# Side-chain replacements in a nanobody against a DUF4426 domain-containing protein

The target was a DUF4426 domain-containing protein from Pseudomonadota.

Target sequence: MIAFFTAILFGLGASAAELAQQSSQAGGVTVRVKPADVSGKAATWSFQVVLDTHSGDLSDDLAAAAVIVDAGGKKYSAVGWEGDAPGGHHRKGVLRFKAPSPRPHSIELRIQRPGEAAPRAFRWQLK

Starting nanobody, numbered sequentially along the chain: QVQLQESGGGLVQAGSSLRLACAATGSTFRISVMGWYRQAPGKQRGMVAIIFRNGITNYADSVKGRFTISRDNAKNTVYLQMNSLKPEDTATYYCHAESYRNRYGEIGQLNYWGQGTQVTVSS

The two are predicted to dock like this:
Amino acid sequence: MIAFFTAILFGLGASAAELAQQSSQAGGVTVRVKPADVSGKAATWSFQVVLDTHSGDLSDDLAAAAVIVDAGGKKYSAVGWEGDAPGGHHRKGVLRFKAPSPRPHSIELRIQRPGEAAPRAFRWQLK
Amino acid sequence: QVQLQESGGGLVQAGSSLRLACAATGSTFRISVMGWYRQAPGKQRGMVAIIFRNGITNYADSVKGRFTISRDNAKNTVYLQMNSLKPEDTATYYCHAESYRNRYGEIGQLNYWGQGTQVTVSS
């Protein structure tokens, strides 16, 4: 691994590509998600989330809208959102979860936006 | 800077109860998660119980039904009620807090640890 410029950018053994920011652009709304701490020893998991739109109003209740799903289909609801309040054209913050147990090897974060037929899905391999 | 001060540890007999408290002081804007971890000699530090700002909790399996975590958000204080203590609960108990610094363009999670308080449970 390059130094790393630091270990700060990487989780426990995961490469930057495995935890890279992902983006979903649909219906005039862009959602960007990056895992922040999903390490094997973390008691809580967190994901940085940014929503942007040029029209409309970002009214999502993000804690209620977000779930993690593992490969076996088990779902883990978000326990909180720490970020910008509903409204406006730009929202940034952190989604929080209890760390899944046992720790899965892959996850899908789903965010169900109001008025969208299917949730936005973001997938990572963990290991 | 956040400082965590634990209290309430001690030496007790098996079957007894103890209540730990931990107050967070300093420049604390938002403490999103507070909790207790423990470390016995020769073991890794492990989660005992955590509580989110909205009251949602998570417990280690070994303490479910015996330990209860609560928090007072106004005082930035977390409590651990430990009932039916067993010799295997003997450890140094550490208070932990996660603060989220929410600045546009600057998203960071900061972790703070107390110095630890000893809990010893004799048979």
């Amino acid at each position: 691994m390059i130094a790393f410029f630091t270990a700060i950018l990487f989780g426990l053994g995961a490469s930057a590509a495995e935890l890279a920011q992902q983006s979903s652009q649909a219906g005039g709304v862009t959602v960007r998600v990056k895992p922040a701490d999903v390490s094997g020893k973390a008691a809580t998991w967190s994901f940085q989330v940014v929503l942007d739109t040029h029209s409309g109003d970002l009214s999502d209740d993000l804690a209620a809208a977000a779930v993690i799903v593992d490969a076996g289909g088990k779902k883990y609801s978000a326990v909180g959102w720490e970020g910008d309040a509903p409204g406006g054209h730009h929202r940034k913050g952190v989604l929080r979860f209890k760390a899944p147990s046992p720790r899965p090897h892959s996850i899908e974060l789903r965010i169900q936006r109001p008025g969208e037929a299917a949730p936005r899905a973001f997938r990572w391999q963990l290991k | 800077q956040v400082q965590l001060q634990e209290s309430g540890g001690g030496l007790v007999q098996a079957g007894s109860s103890l209540r730990l408290a931990c107050a967070a002081t300093g420049s604390t804007f938002r403490i999103s998660v507070m909790g207790w971890y423990r470390q016995a000699p020769g073991k890794q530090r492990g989660m005992v119980a955590i509580i989110f700002r909205n009251g949602i909790t998570n417990y280690a399996d070994s303490v479910k039904g015996r330990f209860t975590i609560s928090r007072d958000n106004a005082k930035n204080t977390v409590y651990l009620q430990m009932n039916s203590l067993k010799p295997e609960d003997t450890a140094t108990y550490y208070c932990h807090a996660e603060s989220y610094r929410n600045r546009y363009g600057e998203i960071g999670q900061l972790n703070y640890w107390g110095q630890g308080t000893q809990v010893t449970v004799s048979s």

All structures and effects on binding described here were computed by prediction, and none was measured.

## Phe52→Val

The starting nanobody served as the reference. It had no reliable placement on the target, so no partners could be assigned to its CDR2 residue Phe52. Replacing this residue with valine was expected to reduce affinity. The candidate also lacked a dependable pose, which left no structural explanation for the cost of trading an aromatic ring for a small branched side chain.

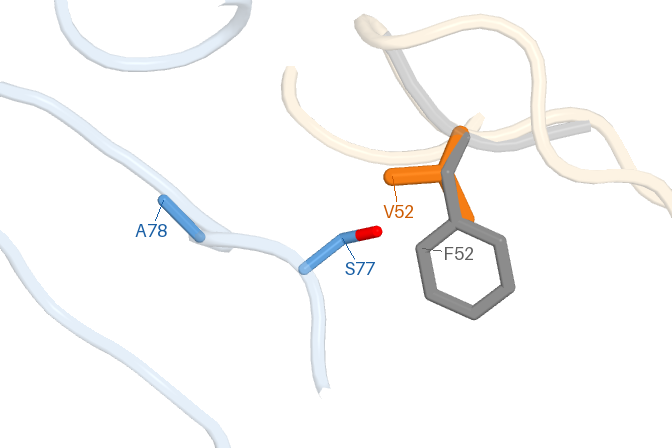
Phe52→Val near target Ser77 and Ala78, with the old binder overlaid on the new pose, the old side chain gray, the new one orange and target residues blue. Each close-up shows one of several predicted models, with close polar atoms joined by dashes; only those that persist from model to model count as bonds in the text.

## Ile50→Lys

Ile50, also in CDR2, had no established partner. The prediction for lysine at this position was a reduction in affinity. The replacement put a flexible, charged side chain where a hydrophobic one had been, but the binding mode stayed uncertain and the cause could not be traced.

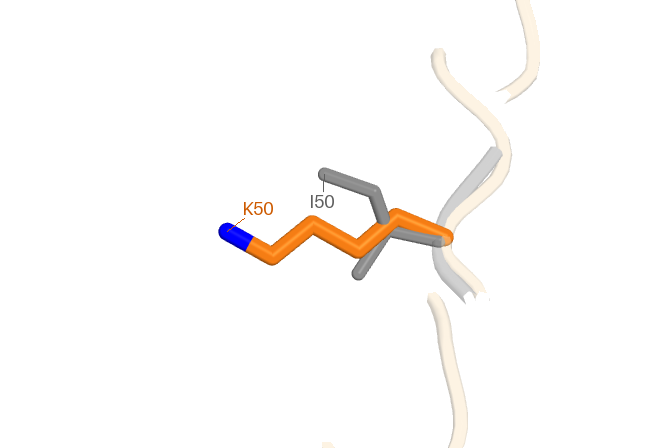
Ile50→Lys, with the old binder overlaid on the new pose and no target residue close enough to draw.

## Ile56→Gln

The next candidate changed CDR2 Ile56, whose contacts were likewise unknown, to glutamine. Lower affinity was expected. The polar amide brought no well-defined complex, and the reference stayed as it was.

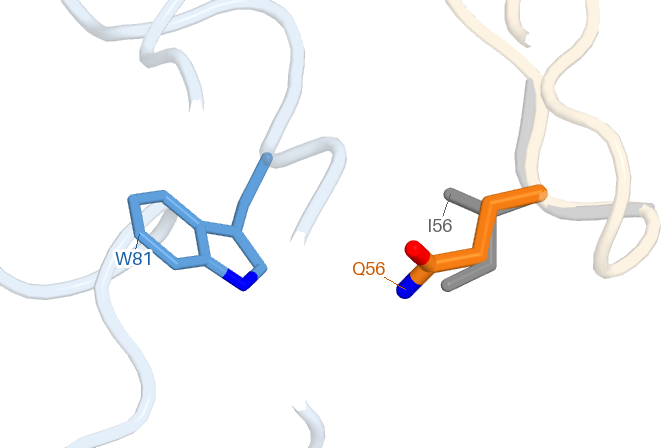
Ile56→Gln near target Trp81, with the old binder overlaid on the new pose.

## Tyr104→Trp

In CDR3, Tyr104 had no identifiable target contact and was exchanged for the larger tryptophan. This was expected to reduce affinity. With neither version reliably docked, contacts offered no explanation.

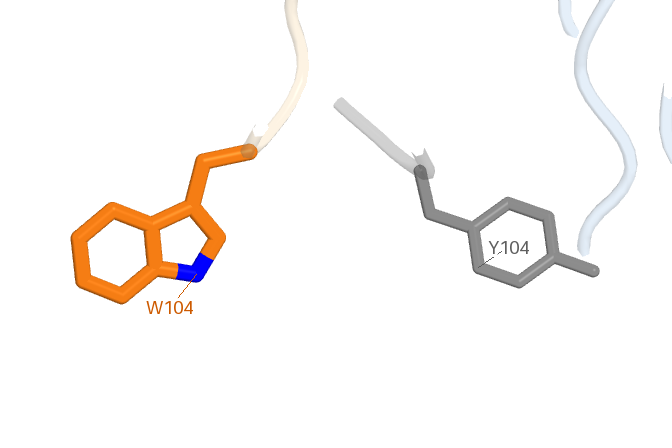
Tyr104→Trp, with the old binder overlaid on the new pose and no target residue within drawing range.

## Ile56→Asn

Ile56, still without a known partner, was next replaced with asparagine, a shorter amide than glutamine. Expected affinity fell, and the placement remained unresolved. The two amides together hinted that this position preferred a nonpolar side chain.

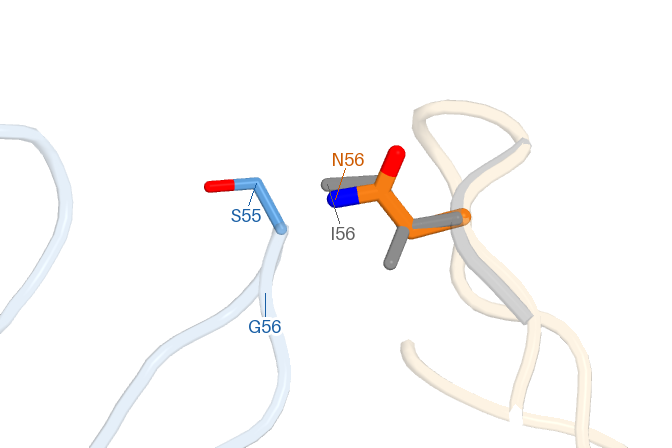
Ile56→Asn near target Ser55 and Gly56, with the old binder overlaid on the new pose.

## Ile107→Gln

Glutamine took the place of CDR3 Ile107, for which no contacts could be specified. The candidate was expected to bind more weakly than the reference. Lost hydrophobic surface was a possible cause, though there was no trustworthy pose against which to check it.

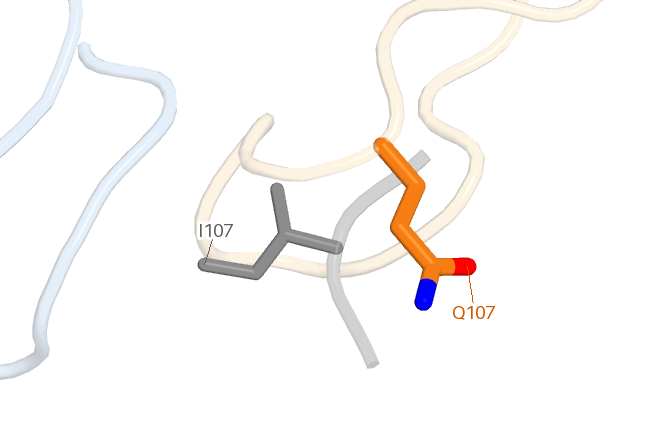
Ile107→Gln, with the old binder overlaid on the new pose and no target residue near enough to show.

## Ile56→Leu

Leucine kept the size and hydrophobicity of Ile56, whose partners remained undefined, but moved the branch one carbon farther from the backbone. The replacement was expected to reduce affinity, and the pose was again uncertain. Polarity alone therefore could not explain the results at this position. The β-branched shape of isoleucine, which all three substitutes lacked, may have mattered.

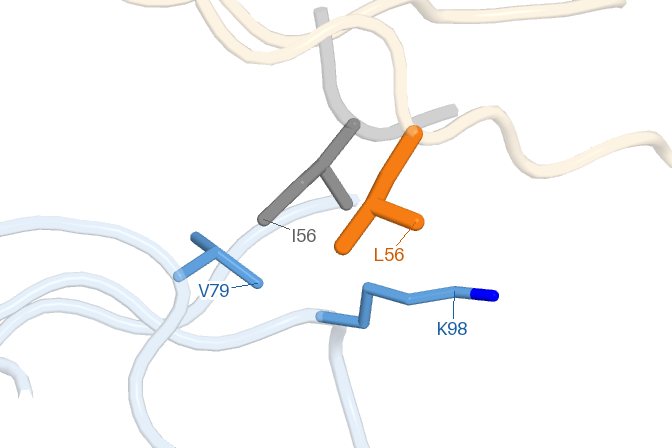
Ile56→Leu beside target Val79 and Lys98.

## Glu98→Tyr

The nanobody's Glu98, in CDR3, had no assignable contact and was changed to tyrosine. A drop in affinity was predicted. The candidate gave up a negative charge and gained bulk, but without a settled binding mode the two effects could not be separated.

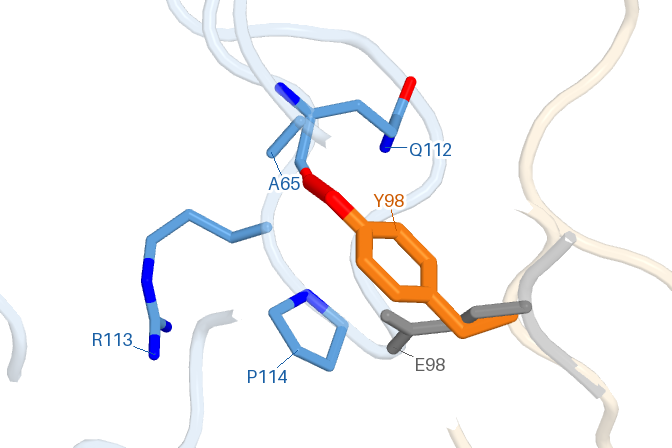
Glu98→Tyr near target Ala65, Gln112, Arg113 and Pro114, with the old binder overlaid on the new pose.

## Gln109→Leu

Gln109, farther along CDR3 and also without a defined partner, was replaced with leucine. This was expected to enhance affinity, and the candidate became the reference.

The complex now had a credible pose, in which Leu109 rested against Val94 on a target strand. Leucine can cover an exposed valine without burying polar groups that need hydrogen bonds. That hydrophobic match probably helped anchor CDR3.

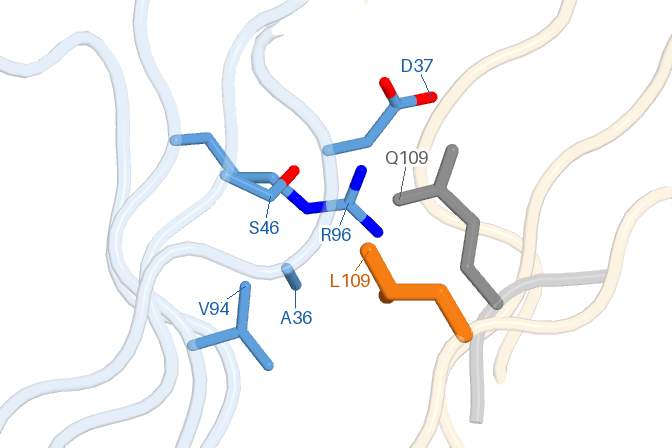
Gln109→Leu among target Ala36, Asp37, Ser46, Val94 and Arg96.

## Phe52→Leu

In the reference carrying Leu109, the nanobody's Phe52 lay against target Thr44, Val79 and Lys98. Its replacement with leucine was expected to reduce affinity sharply.

The candidate could no longer be placed reliably. A broad, flat ring can span threonine and valine methyl groups and the hydrocarbon stretch of a lysine, and leucine probably covered too little of that surface. The earlier valine result was consistent with a need for more than hydrophobicity here.

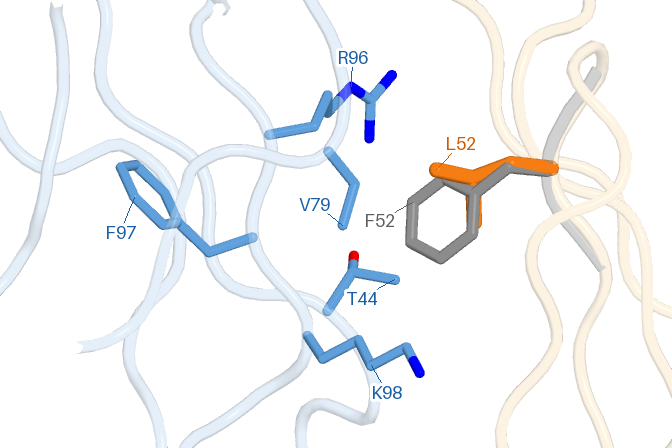
Phe52→Leu, with the variant overlaid on the earlier design's pose beside target Thr44, Val79, Arg96, Phe97 and Lys98.

## Ser99→Ala

CDR3 Ser99 made no persistent contact with the target. Removing its hydroxyl to give alanine was expected to enhance affinity, so this candidate, which retained Leu109, became the reference.

Ala99 had no lasting target partner either. Elsewhere, the nanobody's Val33 and Phe52 both came against target Arg96, while Val33 left target Thr44. The benefit was presumably indirect, perhaps through a change in how the base of CDR3 sat against the neighboring loops.

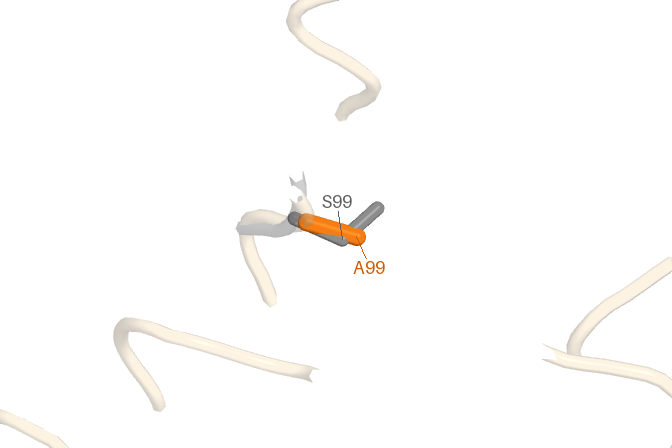
Ser99→Ala, with no target residue close enough to draw.

## Leu109→Tyr

The nanobody's Leu109, in contact with target Val94, was changed to tyrosine. A large loss of affinity was expected.

The binding mode became uncertain again. Tyrosine is longer and more rigid than leucine and ends in a hydroxyl. Taken with the original glutamine, this suggested that the site suited a compact aliphatic side chain better than a polar or bulky aromatic one.

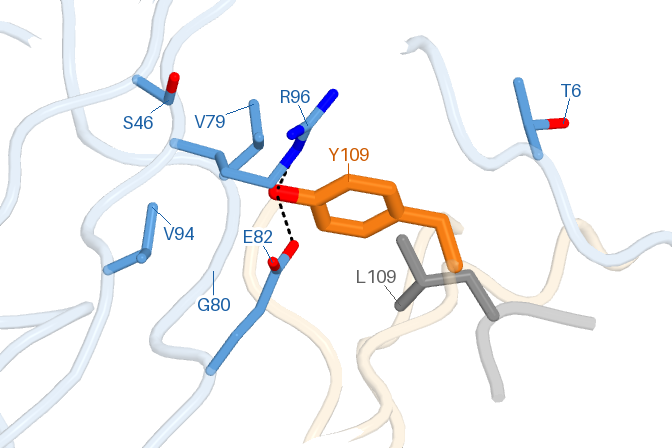
Leu109→Tyr shown with target Thr6, Ser46, Val79, Gly80, Glu82, Val94 and Arg96.

## Glu98→Asp

The nanobody's Glu98 formed a salt bridge with target Arg96 in the reference. Shortening it by one methylene to aspartate was expected to enhance affinity greatly. The candidate became the reference, carrying Asp98, Ala99 and Leu109.

Asp98 kept the salt bridge. Around it, the nanobody's Leu109 gained contact with target Arg96, its Phe52 engaged target Lys98, and its Val33 moved from target Arg96 back to Thr44. Since the charge was unchanged, geometry was the likely cause: the shorter acid may have held the arginine where the surrounding side chains fitted better. Tyrosine, tried earlier, offered neither the charge nor the short reach.

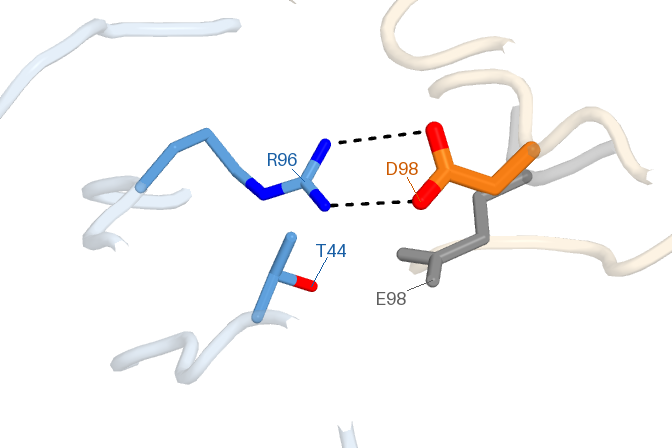
Glu98→Asp beside target Thr44 and Arg96.

## Gly108→Val

CDR3 Gly108 only grazed target Gln48 and Val94. Valine in its place was expected to reduce affinity, and the reference was kept.

Val108 found no consistent partner, but its neighbors shifted. The nanobody's Tyr100 gained a hydrogen bond to target Ser46 and contact with Arg96, while losing target Glu82 and Gly83. The nanobody's Ile107 met target Val94, and its Ser32 no longer lay against target Glu82. Glycine permits backbone angles that valine disfavors, so the loop may have been reshaped, with the new contacts failing to repay those lost around Glu82.

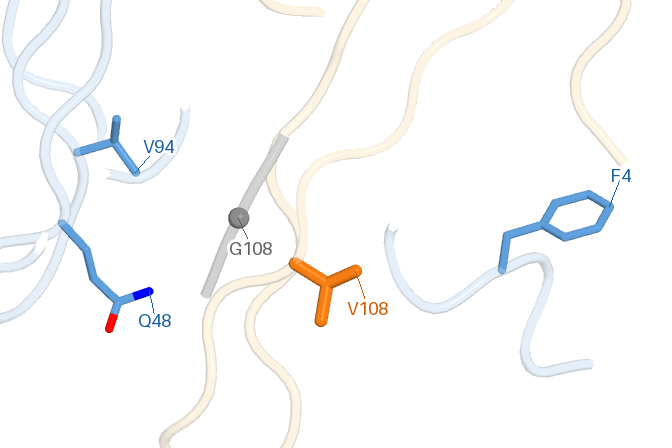
Gly108→Val near target Phe4, Gln48 and Val94.

## Arg53→Lys

CDR2 Arg53 formed a salt bridge with target Glu82. With lysine substituted, expected affinity was essentially unchanged, and the reference retained arginine. Lys53 made the same salt bridge, suggesting that a positive charge on a long side chain mattered more than the guanidinium group itself.

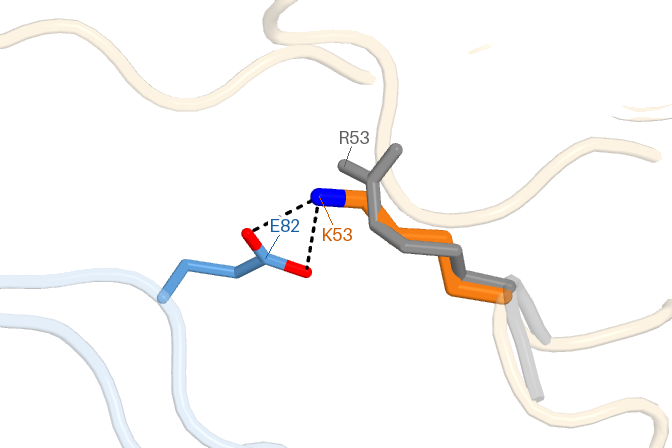
Arg53→Lys beside target Glu82.

## The resulting nanobody

The best design combined Gln109→Leu, Ser99→Ala and Glu98→Asp. It was expected to bind far more strongly than the starting nanobody, and its interface was predicted with confidence.

Final sequence: QVQLQESGGGLVQAGSSLRLACAATGSTFRISVMGWYRQAPGKQRGMVAIIFRNGITNYADSVKGRFTISRDNAKNTVYLQMNSLKPEDTATYYCHADAYRNRYGEIGLLNYWGQGTQVTVSS

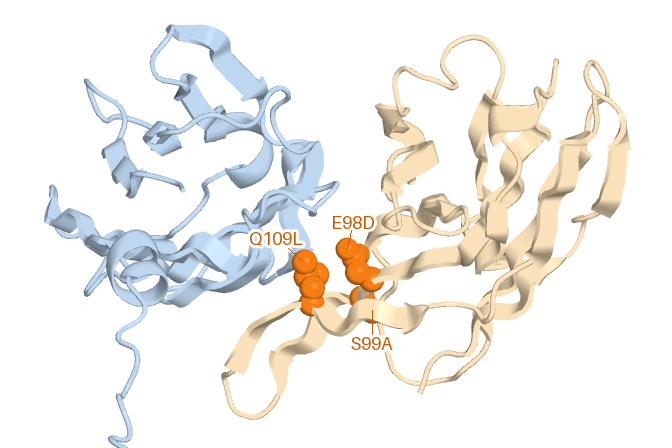
The whole final complex, with the target pale blue, the nanobody pale orange and side chains that differ from the start shown as orange spheres.

## What the predictions favored on this target

The modelled site lay mostly on target strands and called for nonpolar packing alongside matched charges. Target Arg96 favored a short acid, the nanobody's Asp98, with a compact Leu109 covering both that arginine and target Val94. Target Glu82 paired with the nanobody's Arg30 and Arg53, and lysine served about equally well at position 53. The nanobody's Ser32 hydrogen-bonded to both target Glu82 and Arg96.

In CDR2, the predictions favored aromatic Phe52 over target Thr44, Val79, Phe97 and Lys98. They also favored isoleucine at positions 56 and 50, against target Val79 and the loop residue Ala43 respectively, although those positions were varied only while the pose was uncertain. In CDR3, Tyr100 covered target Glu82, Gly83, Gly93 and Val94, but was never varied. Ile107 lay against target Gln48, Lys92 and Gly93, with its backbone hydrogen-bonded to Gln48. Alanine at nanobody position 99 and glycine at 108 appeared to support the fit indirectly.

The predictions argued most strongly against leucine at nanobody position 52 and tyrosine at 109. They also disfavored valine at 52 or 108, tyrosine at 98, tryptophan at 104, leucine at 56, and the polar or charged substitutes tried for the isoleucines.